# Fitting a helical minibinder to a MaoC-like domain

Beta strands offer a binder an awkward surface. The site considered here, on a MaoC-like domain-containing protein from Trypanosomatidae, consists of several strands and a short loop, where acidic, basic and nonpolar side chains lie close together. A binder has to cover the nonpolar atoms without stranding nearby charges or backbone groups that would otherwise bond to water.

Target sequence: MSSELAPLVIRVGSRVTRAVHITQENVTTFGDVIDDHNPIHSDSEAAKAAGFPATICYGMYAGSLFSGLMAKEMPGPGTVYLSQNLRFTAPVFVGDDVEVMAEVSQFRRDKGLISLSTTVQKMDPSTGKTVVCVEGSAVVMNKTVQFEGESDWSVKK

Starting minibinder, 78 residues: RTPIEQLAADIFQALERGESLEALVRIVRRFGRRHRVYQPEVEQVIAELREAEGDPSMVKRLLTEFLFALFSIARDLQ

Predicted complex (target, then binder):
Amino acid sequence: MSSELAPLVIRVGSRVTRAVHITQENVTTFGDVIDDHNPIHSDSEAAKAAGFPATICYGMYAGSLFSGLMAKEMPGPGTVYLSQNLRFTAPVFVGDDVEVMAEVSQFRRDKGLISLSTTVQKMDPSTGKTVVCVEGSAVVMNKTVQFEGESDWSVKK
Amino acid sequence: RTPIEQLAADIFQALERGESLEALVRIVRRFGRRHRVYQPEVEQVIAELREAEGDPSMVKRLLTEFLFALFSIARDLQ
Repeated sequence: MSSELAPLVIRVGSRVTRAVHITQENVTTFGDVIDDHNPIHSDSEAAKAAGFPATICYGMYAGSLFSGLMAKEMPGPGTVYLSQNLRFTAPVFVGDDVEVMAEVSQFRRDKGLISLSTTVQKMDPSTGKTVVCVEGSAVVMNKTVQFEGESDWSVKK
Repeated sequence: RTPIEQLAADIFQALERGESLEALVRIVRRFGRRHRVYQPEVEQVIAELREAEGDPSMVKRLLTEFLFALFSIARDLQ
């Protein structure tokens, strides 16, 4: 699999996903980078005392996973992240497997602007139901992708 | 509960109990027989599972990715 394939084509509804396993190592590294050492993220006894069944992932770490997905997959290299709103709707724990998803909701071909819905979800092992853990939307810019179809983006209407 | 939700619960229960690879394959194959629209995914994950025998972390990863794929397909069919 290589980058010499045809240029990526973007349309409303274009979607990428990635399964990510949440490791303690990565959570701890993220905490060191952002200088957030709340023990609920690294100490299972502290997490238990706070009412969680396991060490809890930073909400901001889960939300940050959209950046890697977009840079590698869609819109791909050259993507500039412009904005992101996030809502944290369920906890993510160390050891969880999550699905990180981005789906194009609209675009402006003349500017290379792309609006995407962004979601992190997991499966509840007791029920098998999907649980949304992070929801939100992103606006990014990429001037190397091709756009297909129509989009009705209205800026500041 | 949807059939995919029930499948996910059955798989996670089997994983938690440490059930054999063949028990996991039986669960997945039974689902494929009952829900033919997902047969290509079922056949692919069964093949991948057999190649991952003896690696419990890889088996769990493959089954998790398979389940996410099924949810995605079901969403697209609506």

The starting binder approaches with two helices. Helix 1 lies by the target's Pro125–Thr127 loop and the residues flanking it, while helix 4 crosses the strands bearing Arg15, Asp97, Glu99 and Met123. Each design is made from the best one so far, called the parent, and compared with it. All structures are models, and every effect on binding is a computed judgment of the interface rather than a measurement.

## Design 1: Glu65Arg and Ser72His

Together, these helix 4 mutations are predicted to boost binding. The binder's Ser72 only grazes the target's Arg15, whereas the longer histidine rests against Arg15 and Glu99 and hydrogen-bonds to the latter. Binder residue 65 touches the target's Ala19 as either glutamate or arginine, and the binder's Phe68 trades contact with the target's Val98 for Gln121.

The new hydrogen bond is an attractive explanation, but the reversed charge at position 65 could also contribute. Both mutations are carried forward in the new parent.

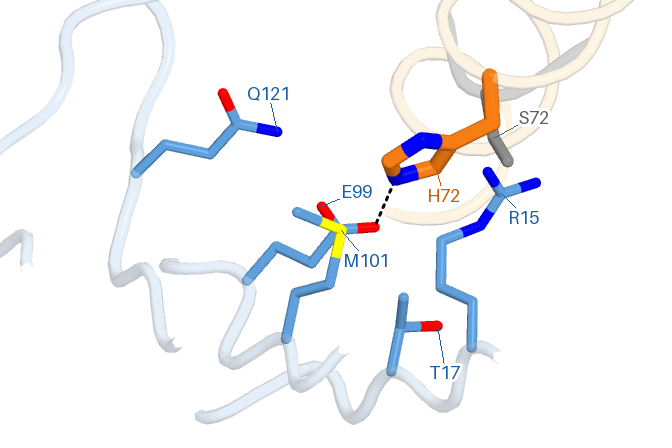
Ser72His near the target's Arg15, Thr17, Glu99, Met101 and Gln121, with the old side chain in gray, the new one in orange and target residues in blue. Dashes in these pictures mark polar contacts in a single prediction; some don't hold up in repeat predictions, and the text doesn't count them.

## Design 2: Phe12Asp

This helix 1 mutation is predicted to diminish binding sharply. In the parent, the binder's Phe12 lies against the target's Met123 and Pro125, nonpolar partners that suit an aromatic ring. With aspartate, the model cannot place the binder reliably. The likely reason is that a short, charged side chain covers little of this patch and is costly to pull out of water. Phe12 stays.

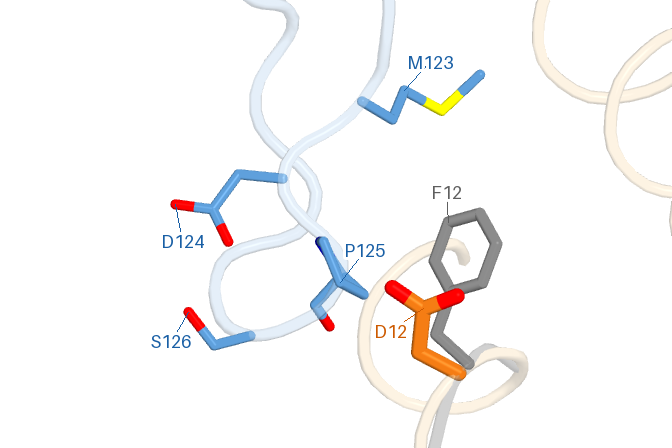
Phe12Asp, overlaid on the parent's pose, beside the target's Met123, Asp124, Pro125 and Ser126.

## Design 3: Asp76Thr

Threonine at position 76 is predicted to diminish binding. The binder's Asp76, near the end of helix 4, forms a salt bridge with the target's Arg15, while neutral threonine makes no lasting contact. The acid may be especially useful because the binder's own Arg75 also sits near Arg15, putting two positive charges close together. The parent keeps Asp76.

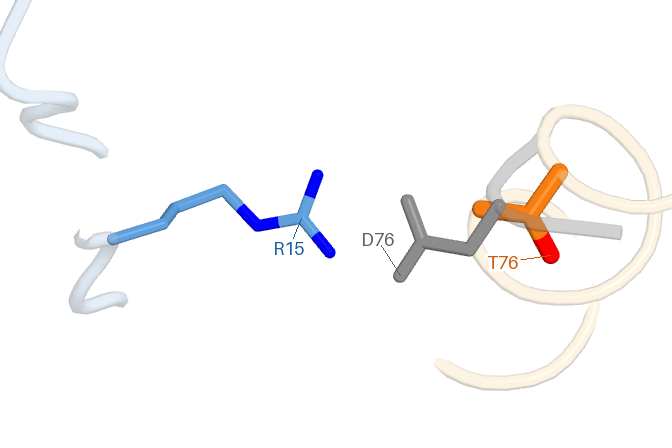
Asp76Thr next to the target's Arg15.

## Design 4: Leu67Pro and Asp76Ser

Predicted binding is greatly diminished by this pair of helix 4 mutations. The parent's Leu67 touches the target's Met123 and its Asp76 pairs with Arg15, but the variant has no trustworthy docked arrangement. Proline lacks the backbone NH that a helix needs and may distort this one, while serine cannot replace the acid's charge. Their separate costs are unknown, and neither is kept.

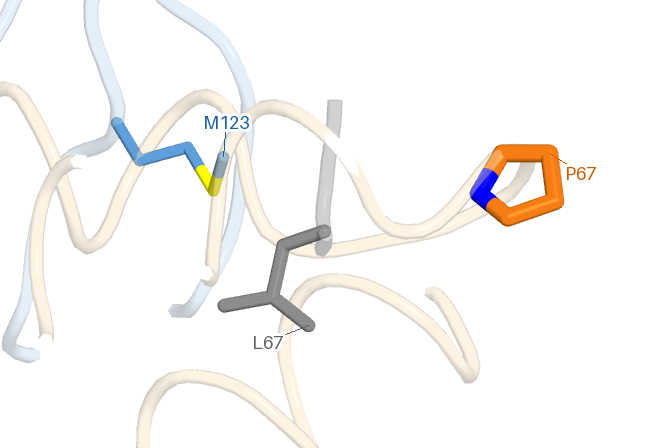
Leu67Pro, overlaid on the parent's pose, by the target's Met123.

## Design 5: His72Gln

Glutamine at position 72 is predicted to leave binding about the same. It retains histidine's hydrogen bond to the target's Glu99, adds one to Arg15 and touches Thr17, while the binder's Phe68 shifts back from the target's Gln121 to Val98. Both side chains can donate and accept hydrogen bonds, which may explain why either suits a spot between an acid and a base. The parent retains His72.

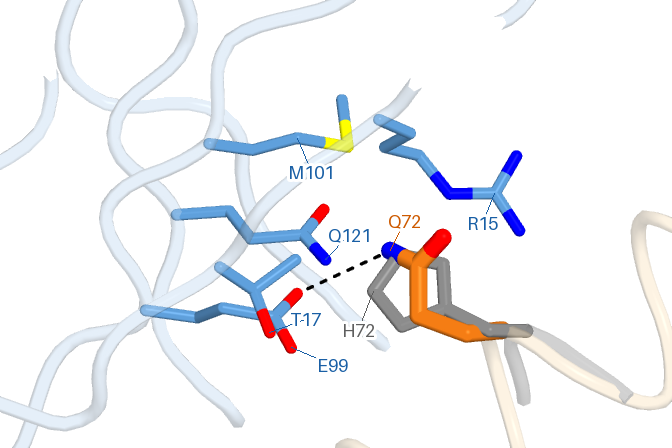
His72Gln among the target's Arg15, Thr17, Glu99, Met101 and Gln121.

## Design 6: Arg61Glu

This charge reversal on helix 4 makes little difference to predicted binding. The binder's Arg61 leans on the target's His21, and glutamate gives up that contact. Meanwhile, the binder's Lys60 gains a salt bridge with the target's Asp97, and its Phe68 touches Val98. These changes may offset the loss, or the His21 contact may simply be worth little. Arg61 remains.

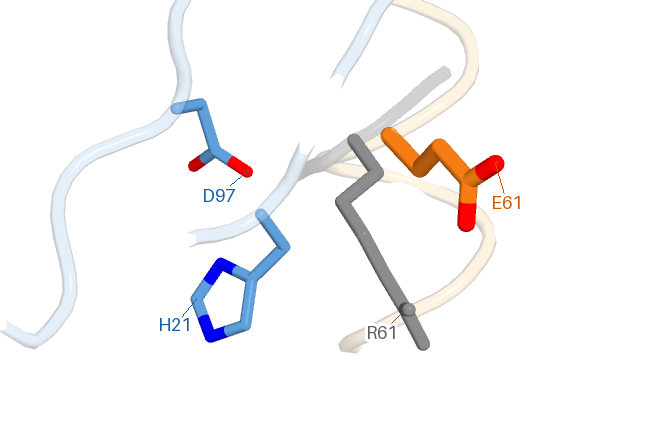
Arg61Glu with the target's His21 and Asp97.

## Design 7: Phe68Ala and Phe71Met

Replacing both helix 4 phenylalanines is predicted to diminish binding severely. In the parent, Phe68 spreads across the target's Glu99, Gln121, Lys122 and Met123, and Phe71 meets Met123 and Thr130. The model finds no convincing placement for the variant.

Alanine removes nearly all of a central side chain, whereas methionine preserves nonpolar bulk. That makes position 68 the stronger suspect, although this design cannot separate the two. The parent is unchanged.

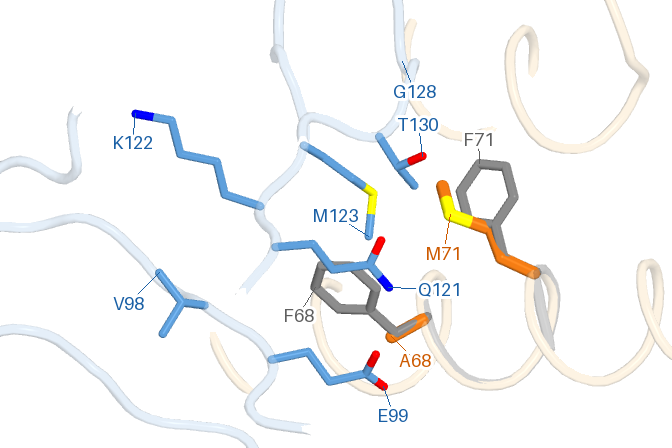
Phe68Ala and Phe71Met, overlaid on the parent's pose, facing target residues including Glu99, Gln121, Lys122, Met123 and Thr130.

## Design 8: Ala9Val

Valine at position 9 of helix 1 is predicted to boost binding. The binder's alanine only skims the target from Pro125 to Gly128, while valine settles against Thr127. Its added methyl groups probably fill a small gap beside the loop without introducing a polar group in need of a partner. This design becomes the parent.

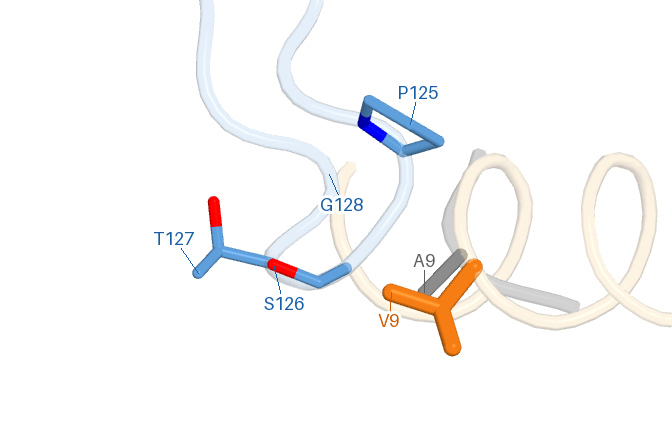
Ala9Val beside the target's Pro125, Ser126, Thr127 and Gly128.

## Design 9: Glu5Ile and Thr64Lys

A steep drop in binding is predicted for this combination. On helix 1 of the parent, Glu5 lies along the target's Gly128 and Lys129 and forms a salt bridge with the lysine. On helix 4, Thr64 rests against the target's Asp97.

The variant cannot be docked with confidence. Isoleucine forfeits the charge pair, and lysine, although complementary to Asp97 in charge, may be too long for threonine's place. Either could be responsible, and both are dropped.

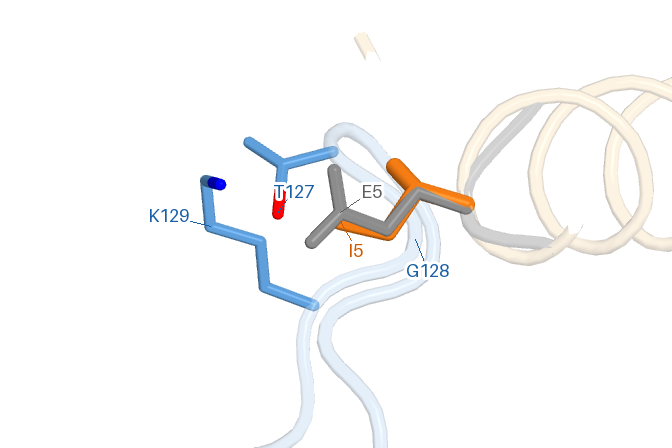
Glu5Ile, overlaid on the parent's pose, near the target's Thr127, Gly128 and Lys129.

## Design 10: Leu49Val

Shortening this helix 3 side chain is predicted to boost binding. Neither leucine nor valine has a persistent contact with the target, so the interface contacts do not explain the gain. A subtle adjustment within the binder's fold is one possibility. Val49 joins the parent.

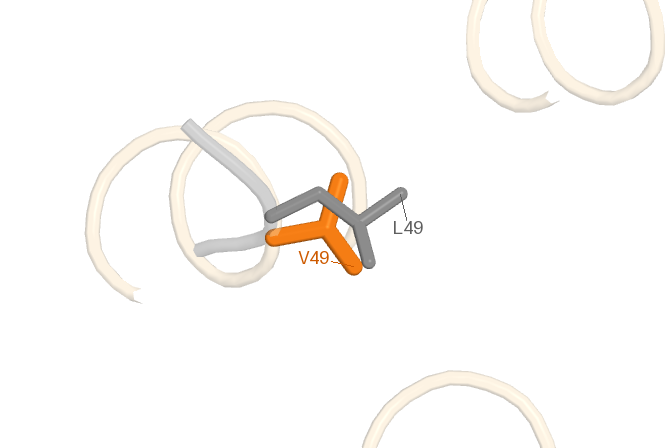
Leu49Val, with no target residue near enough to be drawn.

## Design 11: Phe71Lys

Lysine at position 71 is also predicted to boost binding. The binder's phenylalanine touches the target's Met123 and Thr130, whereas lysine keeps the Met123 contact and hydrogen-bonds to the backbone of Gly128. Some close contacts disappear: binder Glu5 with target Lys129, binder Ala8 with target Gly128, and binder Phe68 with target Thr130.

Lysine seems to do two jobs, laying its hydrocarbon stem against methionine and offering its amino group to the backbone. That apparently outweighs the lost packing, and this design is the new parent.

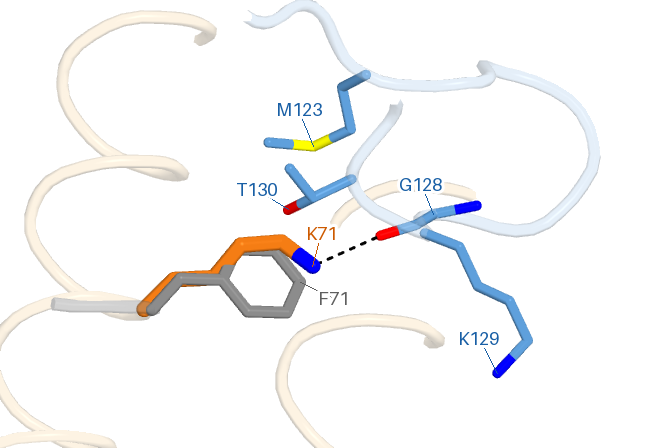
Phe71Lys with the target's Met123, Gly128, Lys129 and Thr130.

## Design 12: Ala8Asn

This helix 1 mutation is predicted to diminish binding strongly. The binder's Ala8 just brushes the target's Met123 and Gly128, while asparagine presses against both and hydrogen-bonds to the Gly128 backbone. These added contacts do not account for the loss. Asparagine may crowd the spot where the binder's Lys71 reaches in, and it is less favorable in a helix than alanine. An extra hydrogen bond is no guarantee of improvement, and Ala8 stays.

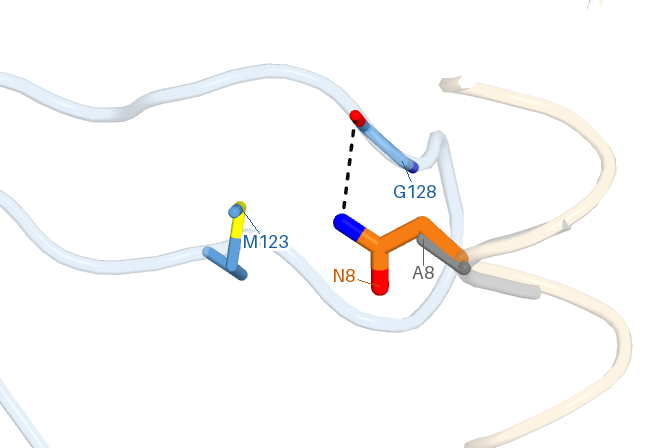
Ala8Asn against the target's Met123 and Gly128.

## Design 13: Arg1Asn

Predicted binding is essentially unchanged by this mutation at the binder's N-terminus. In the parent, Arg1 makes only glancing contact with the target's Ser126 and Thr127, and asparagine is similarly distant from Thr127 and Lys129. So loosely engaged a residue probably contributes little either way. The parent keeps Arg1.

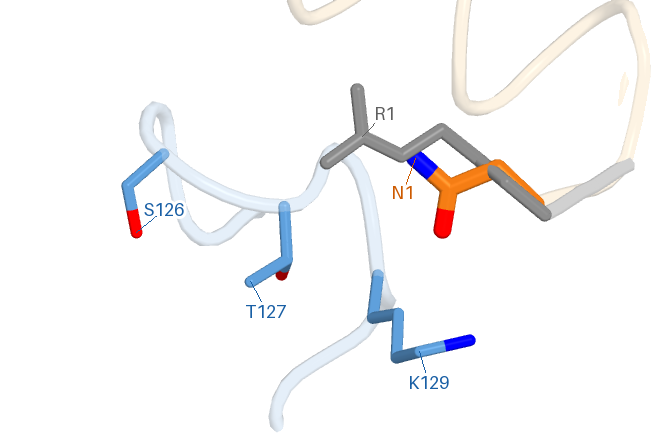
Arg1Asn near the target's Ser126, Thr127 and Lys129.

## Design 14: Glu5Arg

Reversing the charge at position 5 is predicted to diminish binding greatly. Arginine still touches the target's Gly128 and lies against Lys129, but glutamate's salt bridge to that lysine gives way to a meeting of like charges.

The disturbance extends to helix 4, where the binder's His72 leaves the target's Met101, and its Arg75 and Asp76 lose their salt bridges to Glu103 and Arg15. New contacts from the binder's Arg1 to the target's Ser126 backbone and from Phe68 to Val98 do not compensate. Together with Design 9, this suggests that position 5 needs its acid, and Glu5 is retained.

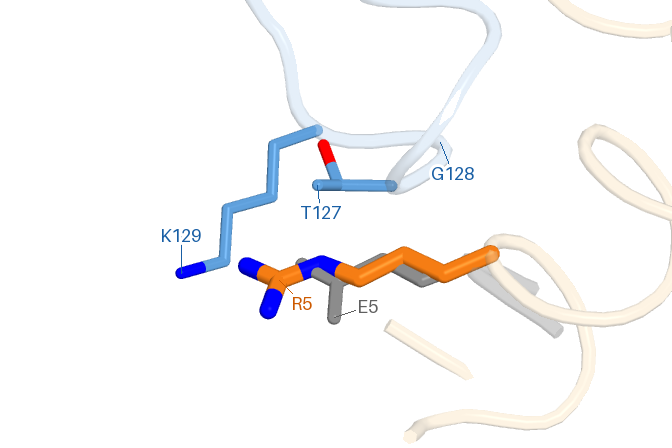
Glu5Arg beside the target's Thr127, Gly128 and Lys129.

## Design 15: Val9Tyr and Phe68Leu

These mutations together are predicted to diminish binding markedly. At binder position 9, tyrosine meets the target's Ser126 in place of Thr127. At position 68, leucine keeps the target's Glu99, Lys122 and Met123 but no longer reaches Gln121.

The binder's Glu5 and Ala8 move closer to the target's Lys129 and Gly128, yet its Lys71 loses both Met123 and the Gly128 hydrogen bond, and its Arg75 loses Glu103. Extra bulk at one position, reduced coverage at the other, or both may be unseating the binder. Neither mutation is kept.

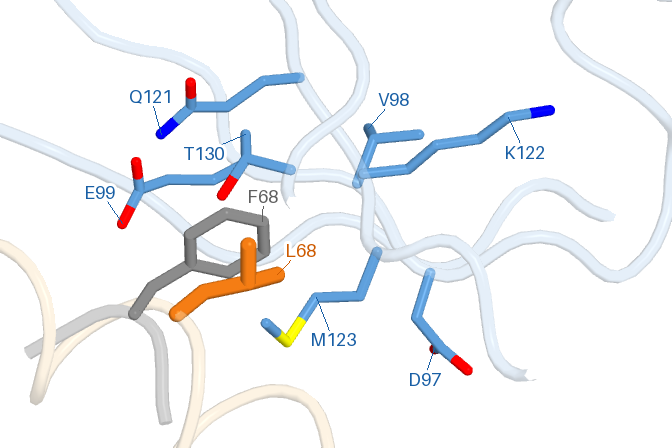
Phe68Leu facing target residues including Glu99, Gln121, Lys122 and Met123.

## Design 16: Arg1Pro and Phe12Trp

This pair is predicted to diminish binding substantially. Proline gives up the binder's faint N-terminal contacts, while tryptophan touches the same target residues as phenylalanine, Met123 and Pro125. The binder's Phe68 slides from the target's Gln121 toward Asp97 and Val98, its Arg75 loses the salt bridge to Glu103, and its Glu5 lies closer against Lys129.

Because position 1 tolerates asparagine, the larger ring is the likelier cause, though proline's effect is not isolated. The parent stands.

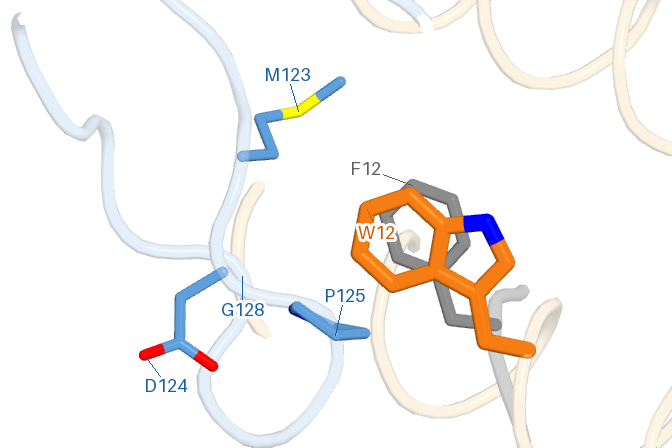
Phe12Trp by the target's Met123, Asp124, Pro125 and Gly128.

## The final design

The best design overall is Design 11, which carries Ala9Val, Leu49Val, Glu65Arg, Phe71Lys and Ser72His. It is predicted to bind far better than the starting minibinder, and its interface is modelled with confidence.

Final sequence: RTPIEQLAVDIFQALERGESLEALVRIVRRFGRRHRVYQPEVEQVIAEVREAEGDPSMVKRLLTRFLFALKHIARDLQ

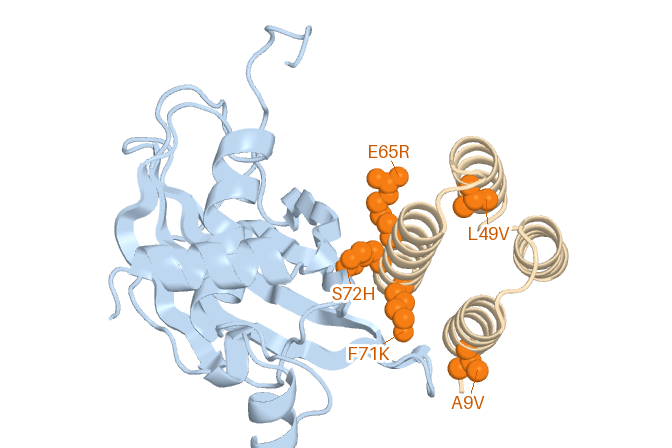
The whole final complex, with the target in pale blue, the binder in pale orange and the side chains that differ from the start as orange spheres.

## What this target wants from a binder

The predictions favor a closely fitted nonpolar center around the target's Met123, supplied by the binder's Phe12, Leu67, Phe68 and the stem of Lys71. The evidence against a charge at position 12 is direct, while support for Leu67 and Phe68 comes from paired mutations. Beside the target's loop, the predictions prefer a compact valine at position 9 and alanine over asparagine at position 8.

Around this center, they favor matched polar partners: binder acids at positions 5 and 76 for the target's Lys129 and Arg15, Lys71 for the Gly128 backbone, and histidine or glutamine at position 72 for Glu99. The binder's Lys60 and Arg75 also pair with the target's Asp97 and Glu103, though neither is tested directly. Positions 1 and 61 appear more tolerant, and Val49 helps from outside the interface for reasons that remain unclear.

The predictions argue against removing either favored acid, and especially against facing the target's Lys129 with a positive charge. With less certainty, they also discourage proline within helix 4, a smaller side chain at position 68, and bulkier ones at positions 9, 12 and 64.